# A nanobody against a DUF2442 domain-containing protein

Target, a DUF2442 domain-containing protein: MILNITNVEYLGDYSLLCLFNNGKKKRVDLTPLLSYPAFEELKDKSKFIQFGLDGTIFWANGADVSPEYLFDHGVDEA

Starting nanobody, numbered sequentially along its chain: QVQLQESGGGLVQAGGSLRLSCVASGRPISNAVMVWFRQAPGKERKFVAAINGGVTLDAESVKGRFTISRDNAKNTVHLQMNSLKPEDTAVYYCHSIYRYHRDEYWGKGTQVTVSS

Backbone model:
């Protein structure tokens, strides 16, 4: 099955709650990504809060995060 | 598609209050990130406040004075502006960002003028 994000919620700070097409929910802290150049601008929470979902979770500056990353690095949510 | 219409701007003395509203038509705002920006003459458009789900974020320059909220039943987002200062003078813009990032909309703005 090709992994896909069907819904995303902002949890504050740099954390997201992602629902996947396999029924799993994962809470993901994206703080580790902020050290990469593409994500550095998103340390500004006013920019981080403005994410979208279109195959990936993405921001206006061109940064994106794949469903596979979010699934592999997320924590299962009961 | 989606149209955003701001209201509630005007002339107010320093220390006063205003409540801005932004009514959306075409799509529900319940799944959108709603943002207020402002632009003073000759300046860049600057972030004021945002609401995404149940989480709000305010710019440091307005923290404690401005409150963003939304009423999903009326498809409206508000900005309560208290303790207004002359430096708050700007055109205030409502902005919506739906699940797909290319699905963004801007209002035409409402003027807020704060006199000393």

All structures and binding outcomes here came from computed predictions, not measurements.

## CDR3 and the strand around target L53

According to the prediction, the variant combining N31->T, D58->Y, R99->Y and Y100->G bound far worse than the baseline, the starting design. Binder R99 had shared a backbone hydrogen bond with target L53, and Y100 had rested against target L53 and D54. The variant had no reliable docked structure, and no single substitution could be blamed.

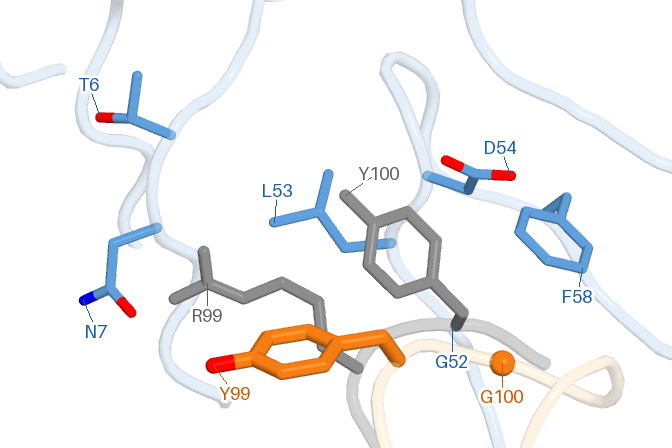
R99->Y and Y100->G near target L53 and D54, with old side chains gray, new ones orange and target residues blue. Only one of the repeated predictions is pictured each time, with dashes for its possible hydrogen bonds; the text counts only contacts that most of the models share.

Together, V55->H, I97->Y, Y100->R and R102->T were expected to lower affinity sharply. The model could not place this variant with confidence. Removing binder R102's salt bridge to target D54 may have mattered, but the residues touching target Y10, Q50 and L53 changed too.

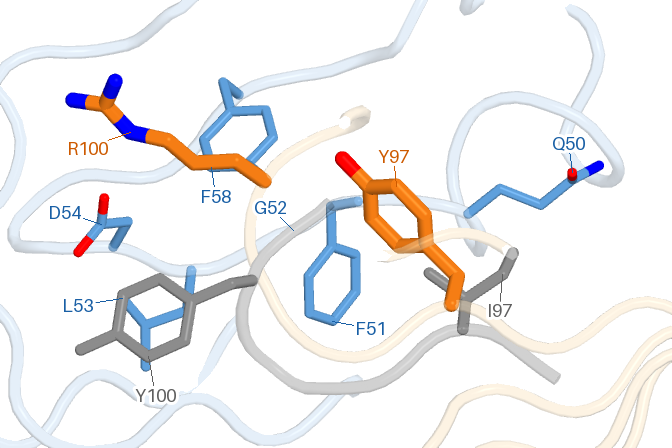
Y100->R and I97->Y near target Q50, L53, D54 and F58.

## CDR2 against target Y10 and the helix

All told, the V55->I variant was predicted to bind more weakly. Isoleucine lay against target Y10 just as valine had, and binder R99 even gained a hydrogen bond to the backbone of target V8. The contacts did not explain the decline.

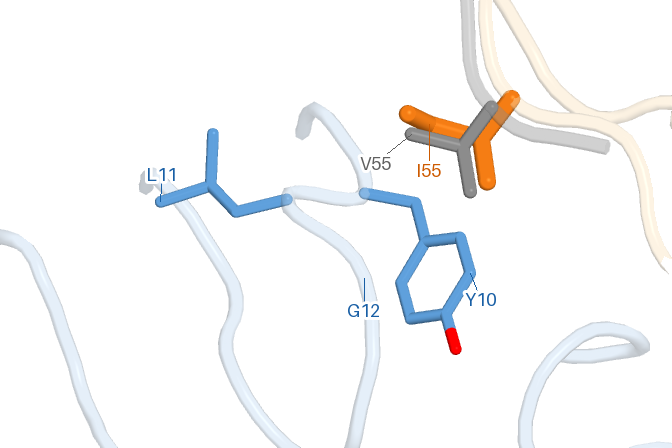
V55->I beside target Y10, L11 and G12.

L57->D probably made a far worse binder, going by the model. Leucine had covered target K45, S46 and I49, whereas the aspartate variant found no convincing position. Aspartate is shorter and costly to shield from water, so this baseline may have depended on leucine's nonpolar contact.

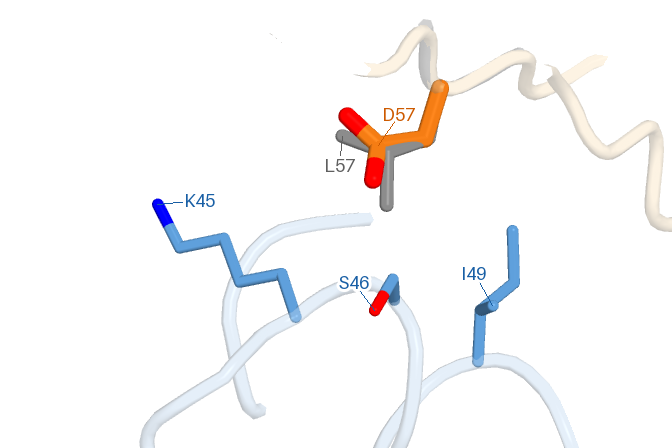
L57->D, laid onto the earlier design's pose, beside target K45, S46 and I49.

The prediction put the variant with N31->R, L57->D and H101->T far below the baseline. Binder N31 had made no lasting contact, while H101 had lain against target F58 and A60. Docking was again uncertain, which L57->D alone had been enough to cause.

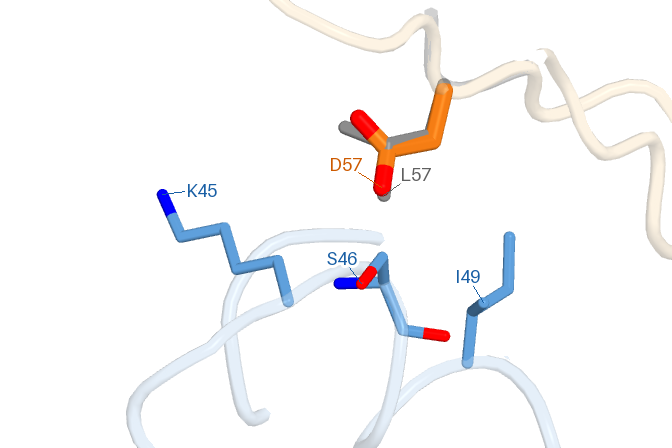
L57->D, laid onto the earlier design's pose, with target K45, S46 and I49.

## CDR3 and CDR2 around target I49 to L53

R99->Y, Y100->K and H101->W were jointly expected to reduce affinity greatly. They replaced consecutive binder residues that had touched target L53, D54, F58 and A60. No dependable complex emerged to show which change mattered.

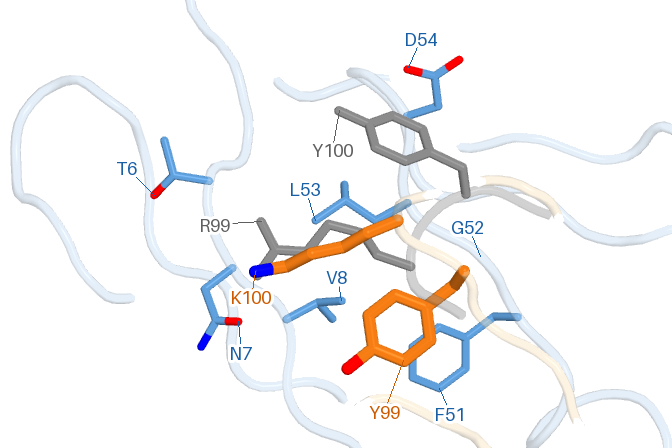
R99->Y and Y100->K near target N7, L53 and D54.

Overall, the R99->I variant was modelled as binding far more weakly, and its placement was unresolved. Isoleucine retains the backbone groups with which arginine had bonded to target L53. However, it branches close to the backbone and has no polar tip, so it may have suited this loop poorly.

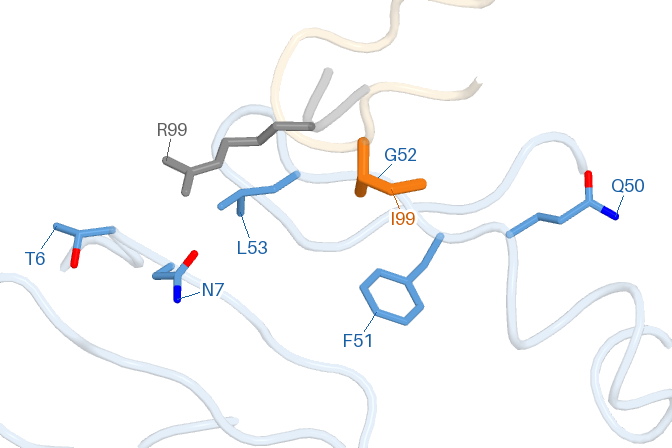
R99->I, laid onto the earlier design's pose, near target N7, G52 and L53.

The combination of N52->G, L57->H, R99->F and R102->N was probably a much worse binder, as computed. It removed side chains that had touched target Y10, I49, L53 and D54, disturbing both loops at once. The model offered no trustworthy arrangement in their place.

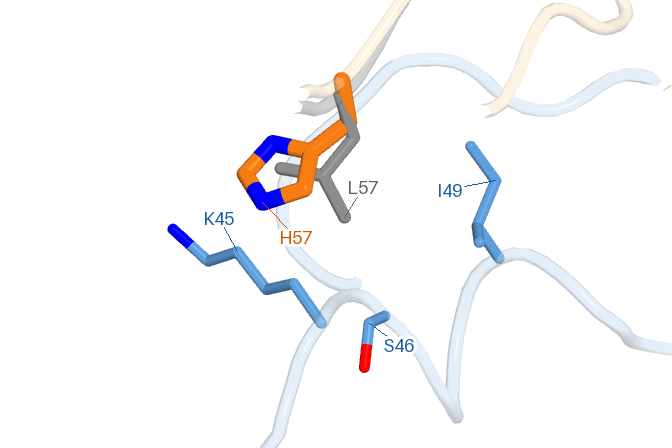
L57->H, laid onto the earlier design's pose, beside target K45, S46 and I49.

According to the prediction, the I97->Y variant bound far worse than the baseline. Tyrosine kept isoleucine's contact with target Q50 and added target G52, which binder R99 now touched too. The ring may have been too bulky here, although the contacts alone did not account for the drop.

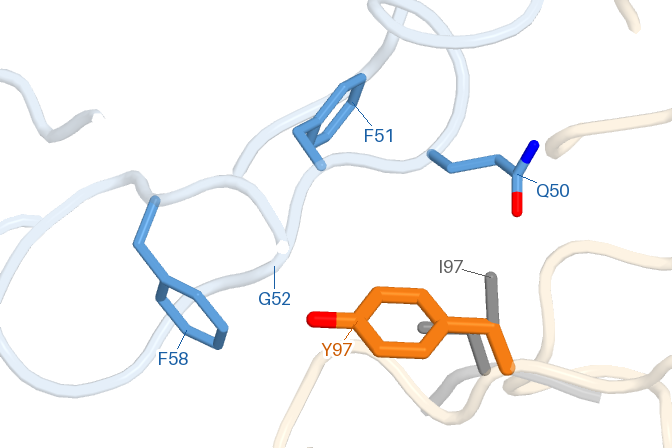
I97->Y near target Q50, G52 and F58.

L57->H was expected to lower affinity steeply. With leucine gone from target K45, S46 and I49, the binder could not be docked reliably. Like aspartate, histidine is more polar than leucine, again suggesting that this baseline relied on nonpolar contact with the helix.

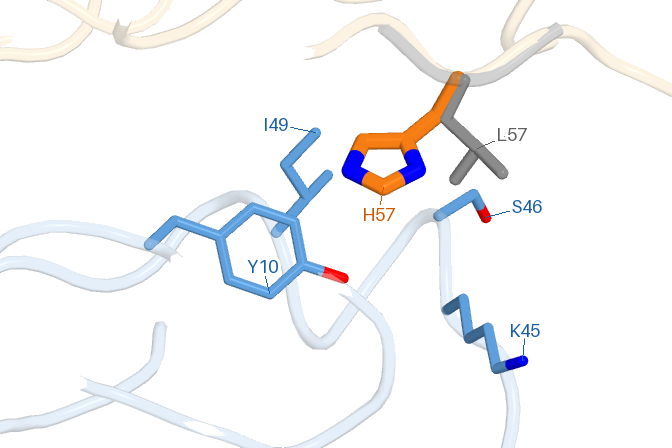
L57->H, laid onto the earlier design's pose, near target Y10, K45, S46 and I49.

On balance, the N52->D variant was predicted to bind far more weakly. Asparagine had nestled against target Y10 and I49 and hydrogen-bonded to the latter's backbone, while the variant had no credible placement. Aspartate is nearly the same shape but cannot donate a hydrogen bond to a backbone carbonyl, a plausible cause.

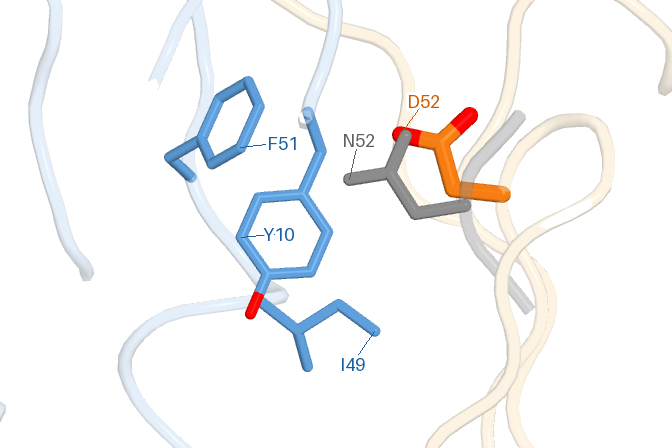
N52->D, laid onto the earlier design's pose, among target Y10, I49 and F51.

## CDR1 and CDR3 along the target's backbone

The variant with V33->T, Y98->G, R99->Y and Y100->G was probably a better binder, by the model's estimate, and became the baseline. Binder V33 had only grazed target I49, but T33 hydrogen-bonded to its backbone. G98 brushed target L53 and F58, Y99 leaned on target L53, and G100 made the backbone bond to that residue previously made by R99. Binder R102 added a salt bridge to target D64.

The glycines may have let CDR3 settle closer to the strand. R99->Y and Y100->G had also been in the first variant, so their effect seemed to depend on the accompanying substitutions.

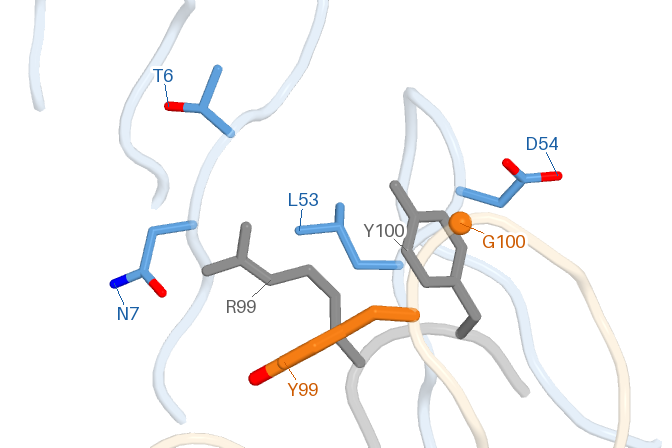
R99->Y and Y100->G near target T6, N7, L53 and D54.

The prediction had the N31->R variant binding better than the new baseline, and it was carried forward. Asparagine had only skimmed target N7 and V8, whereas arginine hydrogen-bonded to target N7, probably thanks to its longer reach. Binder T33 switched its bond to the backbone of target F51, and N52 moved its own from target Y10 back to I49.

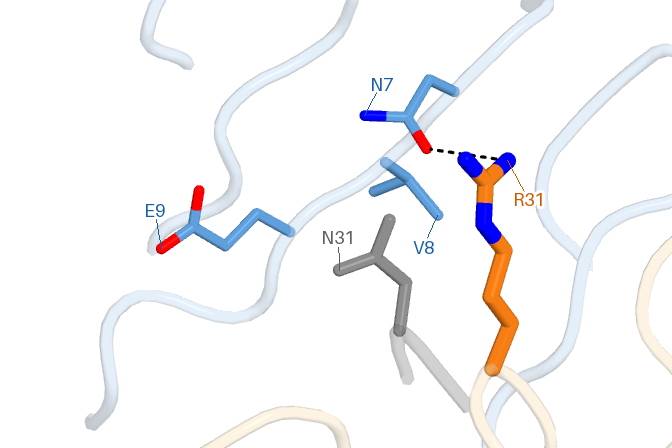
N31->R beside target N7, V8 and E9.

P28->T, G54->R and H101->T together were expected to leave affinity about the same, and were not kept. Binder positions 28 and 54 made no stable contact before or after. T101 preserved the backbone bond that H101 now made with target L53, a bond that needs no particular side chain.

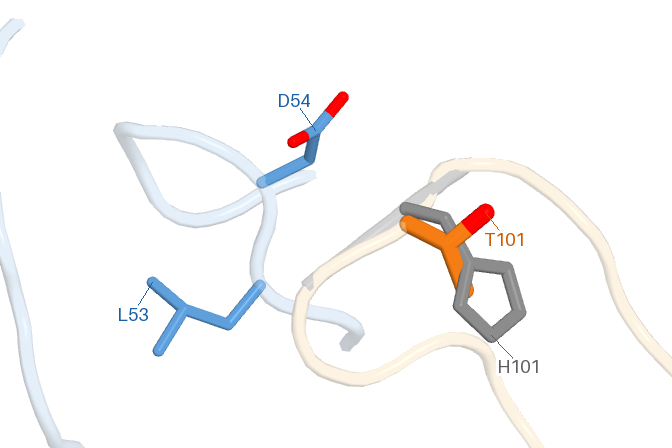
H101->T beside target L53 and D54.

Taken as a whole, the variant with I97->Y, G98->M and G100->L was predicted to bind far more weakly. Both glycines' backbone bonds to target L53 disappeared, as did binder Y99's bond to target N7. Y97 left target Q50 and lay against target F58, W59 and A60. Added bulk may have pushed CDR3 off the strand, though the three effects could not be separated.

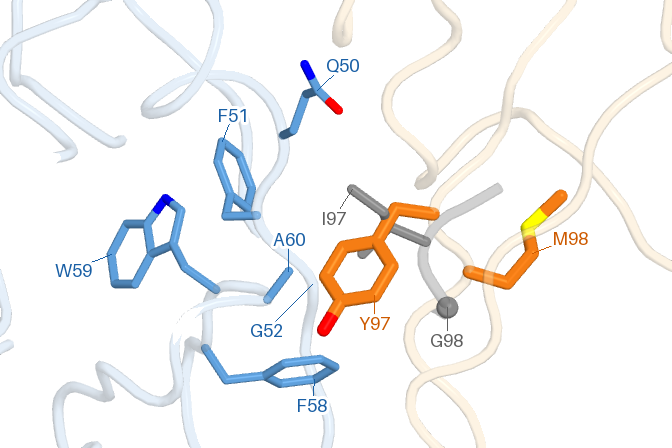
I97->Y and G98->M near target Q50, F58, W59 and A60.

## CDR2 and the rim of the interface

G54->R probably gave a worse binder, judging by the model, so the baseline stood. Neither glycine nor arginine held a contact with the target. Binder T33 and N52 changed hydrogen-bond partners, but they had done so in the neutral variant containing G54->R too, leaving the decline unexplained.

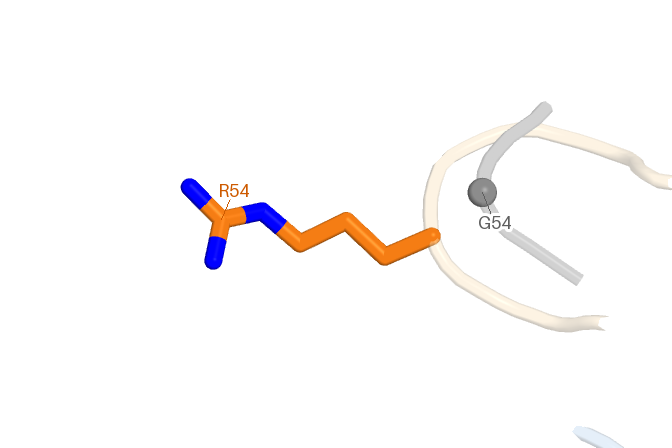
G54->R, with no target residue close enough to be drawn.

According to the prediction, the variant with R31->Y, N52->R, L57->Y and R102->F bound far worse than the baseline. The binder shifted, losing R31's hydrogen bond to target N7 and R102's salt bridges to target D54 and D64. New bonds from R52 to the backbone of target F51 and from Y57 to target Y10 apparently could not compensate.

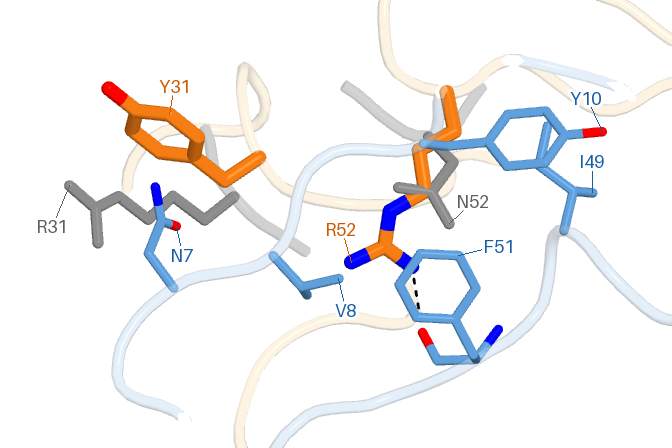
N52->R and R31->Y near target N7, Y10, I49 and F51.

On this baseline, L57->D was expected to leave affinity essentially intact, and it was not adopted. Aspartate still touched target S46 and I49, giving up only K45. The same substitution had been very damaging at the start, so the reworked CDR1 and CDR3 may have made leucine dispensable.

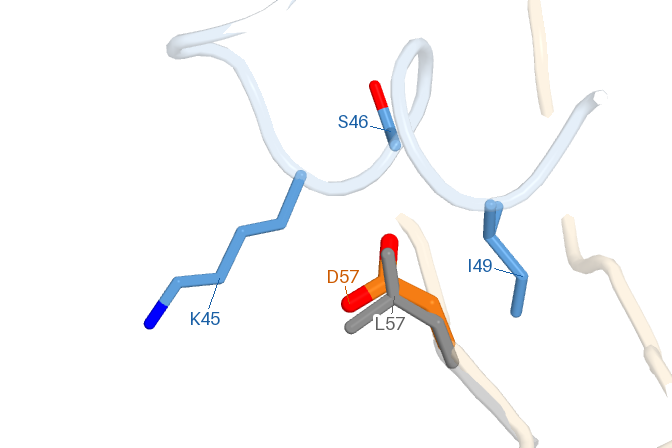
L57->D beside target K45, S46 and I49.

All told, the variant with G54->R, L57->D and E104->S was predicted to bind more strongly, and all three were kept. Binder D57 again touched target S46 and I49, while positions 54 and 104 had no persistent contact before or after. Singly, G54->R had been unfavorable and L57->D neutral, but E104->S was never tried alone. The contacts did not explain the gain.

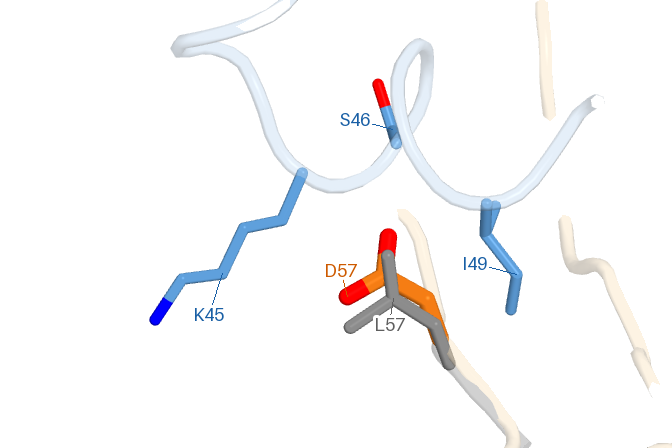
L57->D with target K45, S46 and I49.

## The whole interface

That last variant was the best overall, with a confidently modelled interface and far better predicted binding than the start. It carried N31->R, V33->T, G54->R, L57->D, Y98->G, R99->Y, Y100->G and E104->S.

Final sequence: QVQLQESGGGLVQAGGSLRLSCVASGRPISRATMVWFRQAPGKERKFVAAINGRVTDDAESVKGRFTISRDNAKNTVHLQMNSLKPEDTAVYYCHSIGYGHRDSYWGKGTQVTVSS

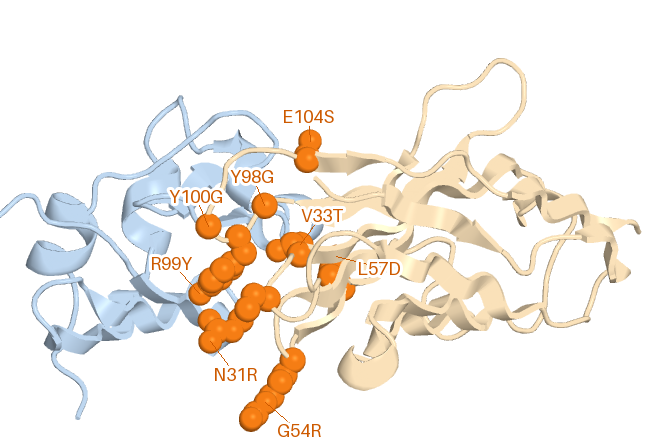
The final complex, with the target pale blue, the binder pale orange and side chains that differ from the start as orange spheres.

The predictions favored a binder that hydrogen-bonds to the target's exposed backbone. In CDR3, that meant glycines at 98 and 100 which, with residue 101, met the backbone of target L53. Between them, binder Y99 lay against target V8 and L53 and bonded to target N7. The preferred designs also had a long hydrogen-bond donor, R31, reaching target N7, small polar T33 and N52 bonding to the backbone of target F51 and I49, and positively charged R102 pairing with target D54 and D64. Of these, only R31 and N52 were supported by single substitutions.

Modest nonpolar side chains suited binder position 55, against target Y10, and position 97, against target Q50 and F58. The predictions argued against isoleucine at 55, tyrosine at 97, aspartate at 52 and, less certainly, bulk in place of the CDR3 glycines. On the starting design they also disfavored isoleucine at 99 and polar replacements for L57, where aspartate was tolerated only after CDR1 and CDR3 had changed.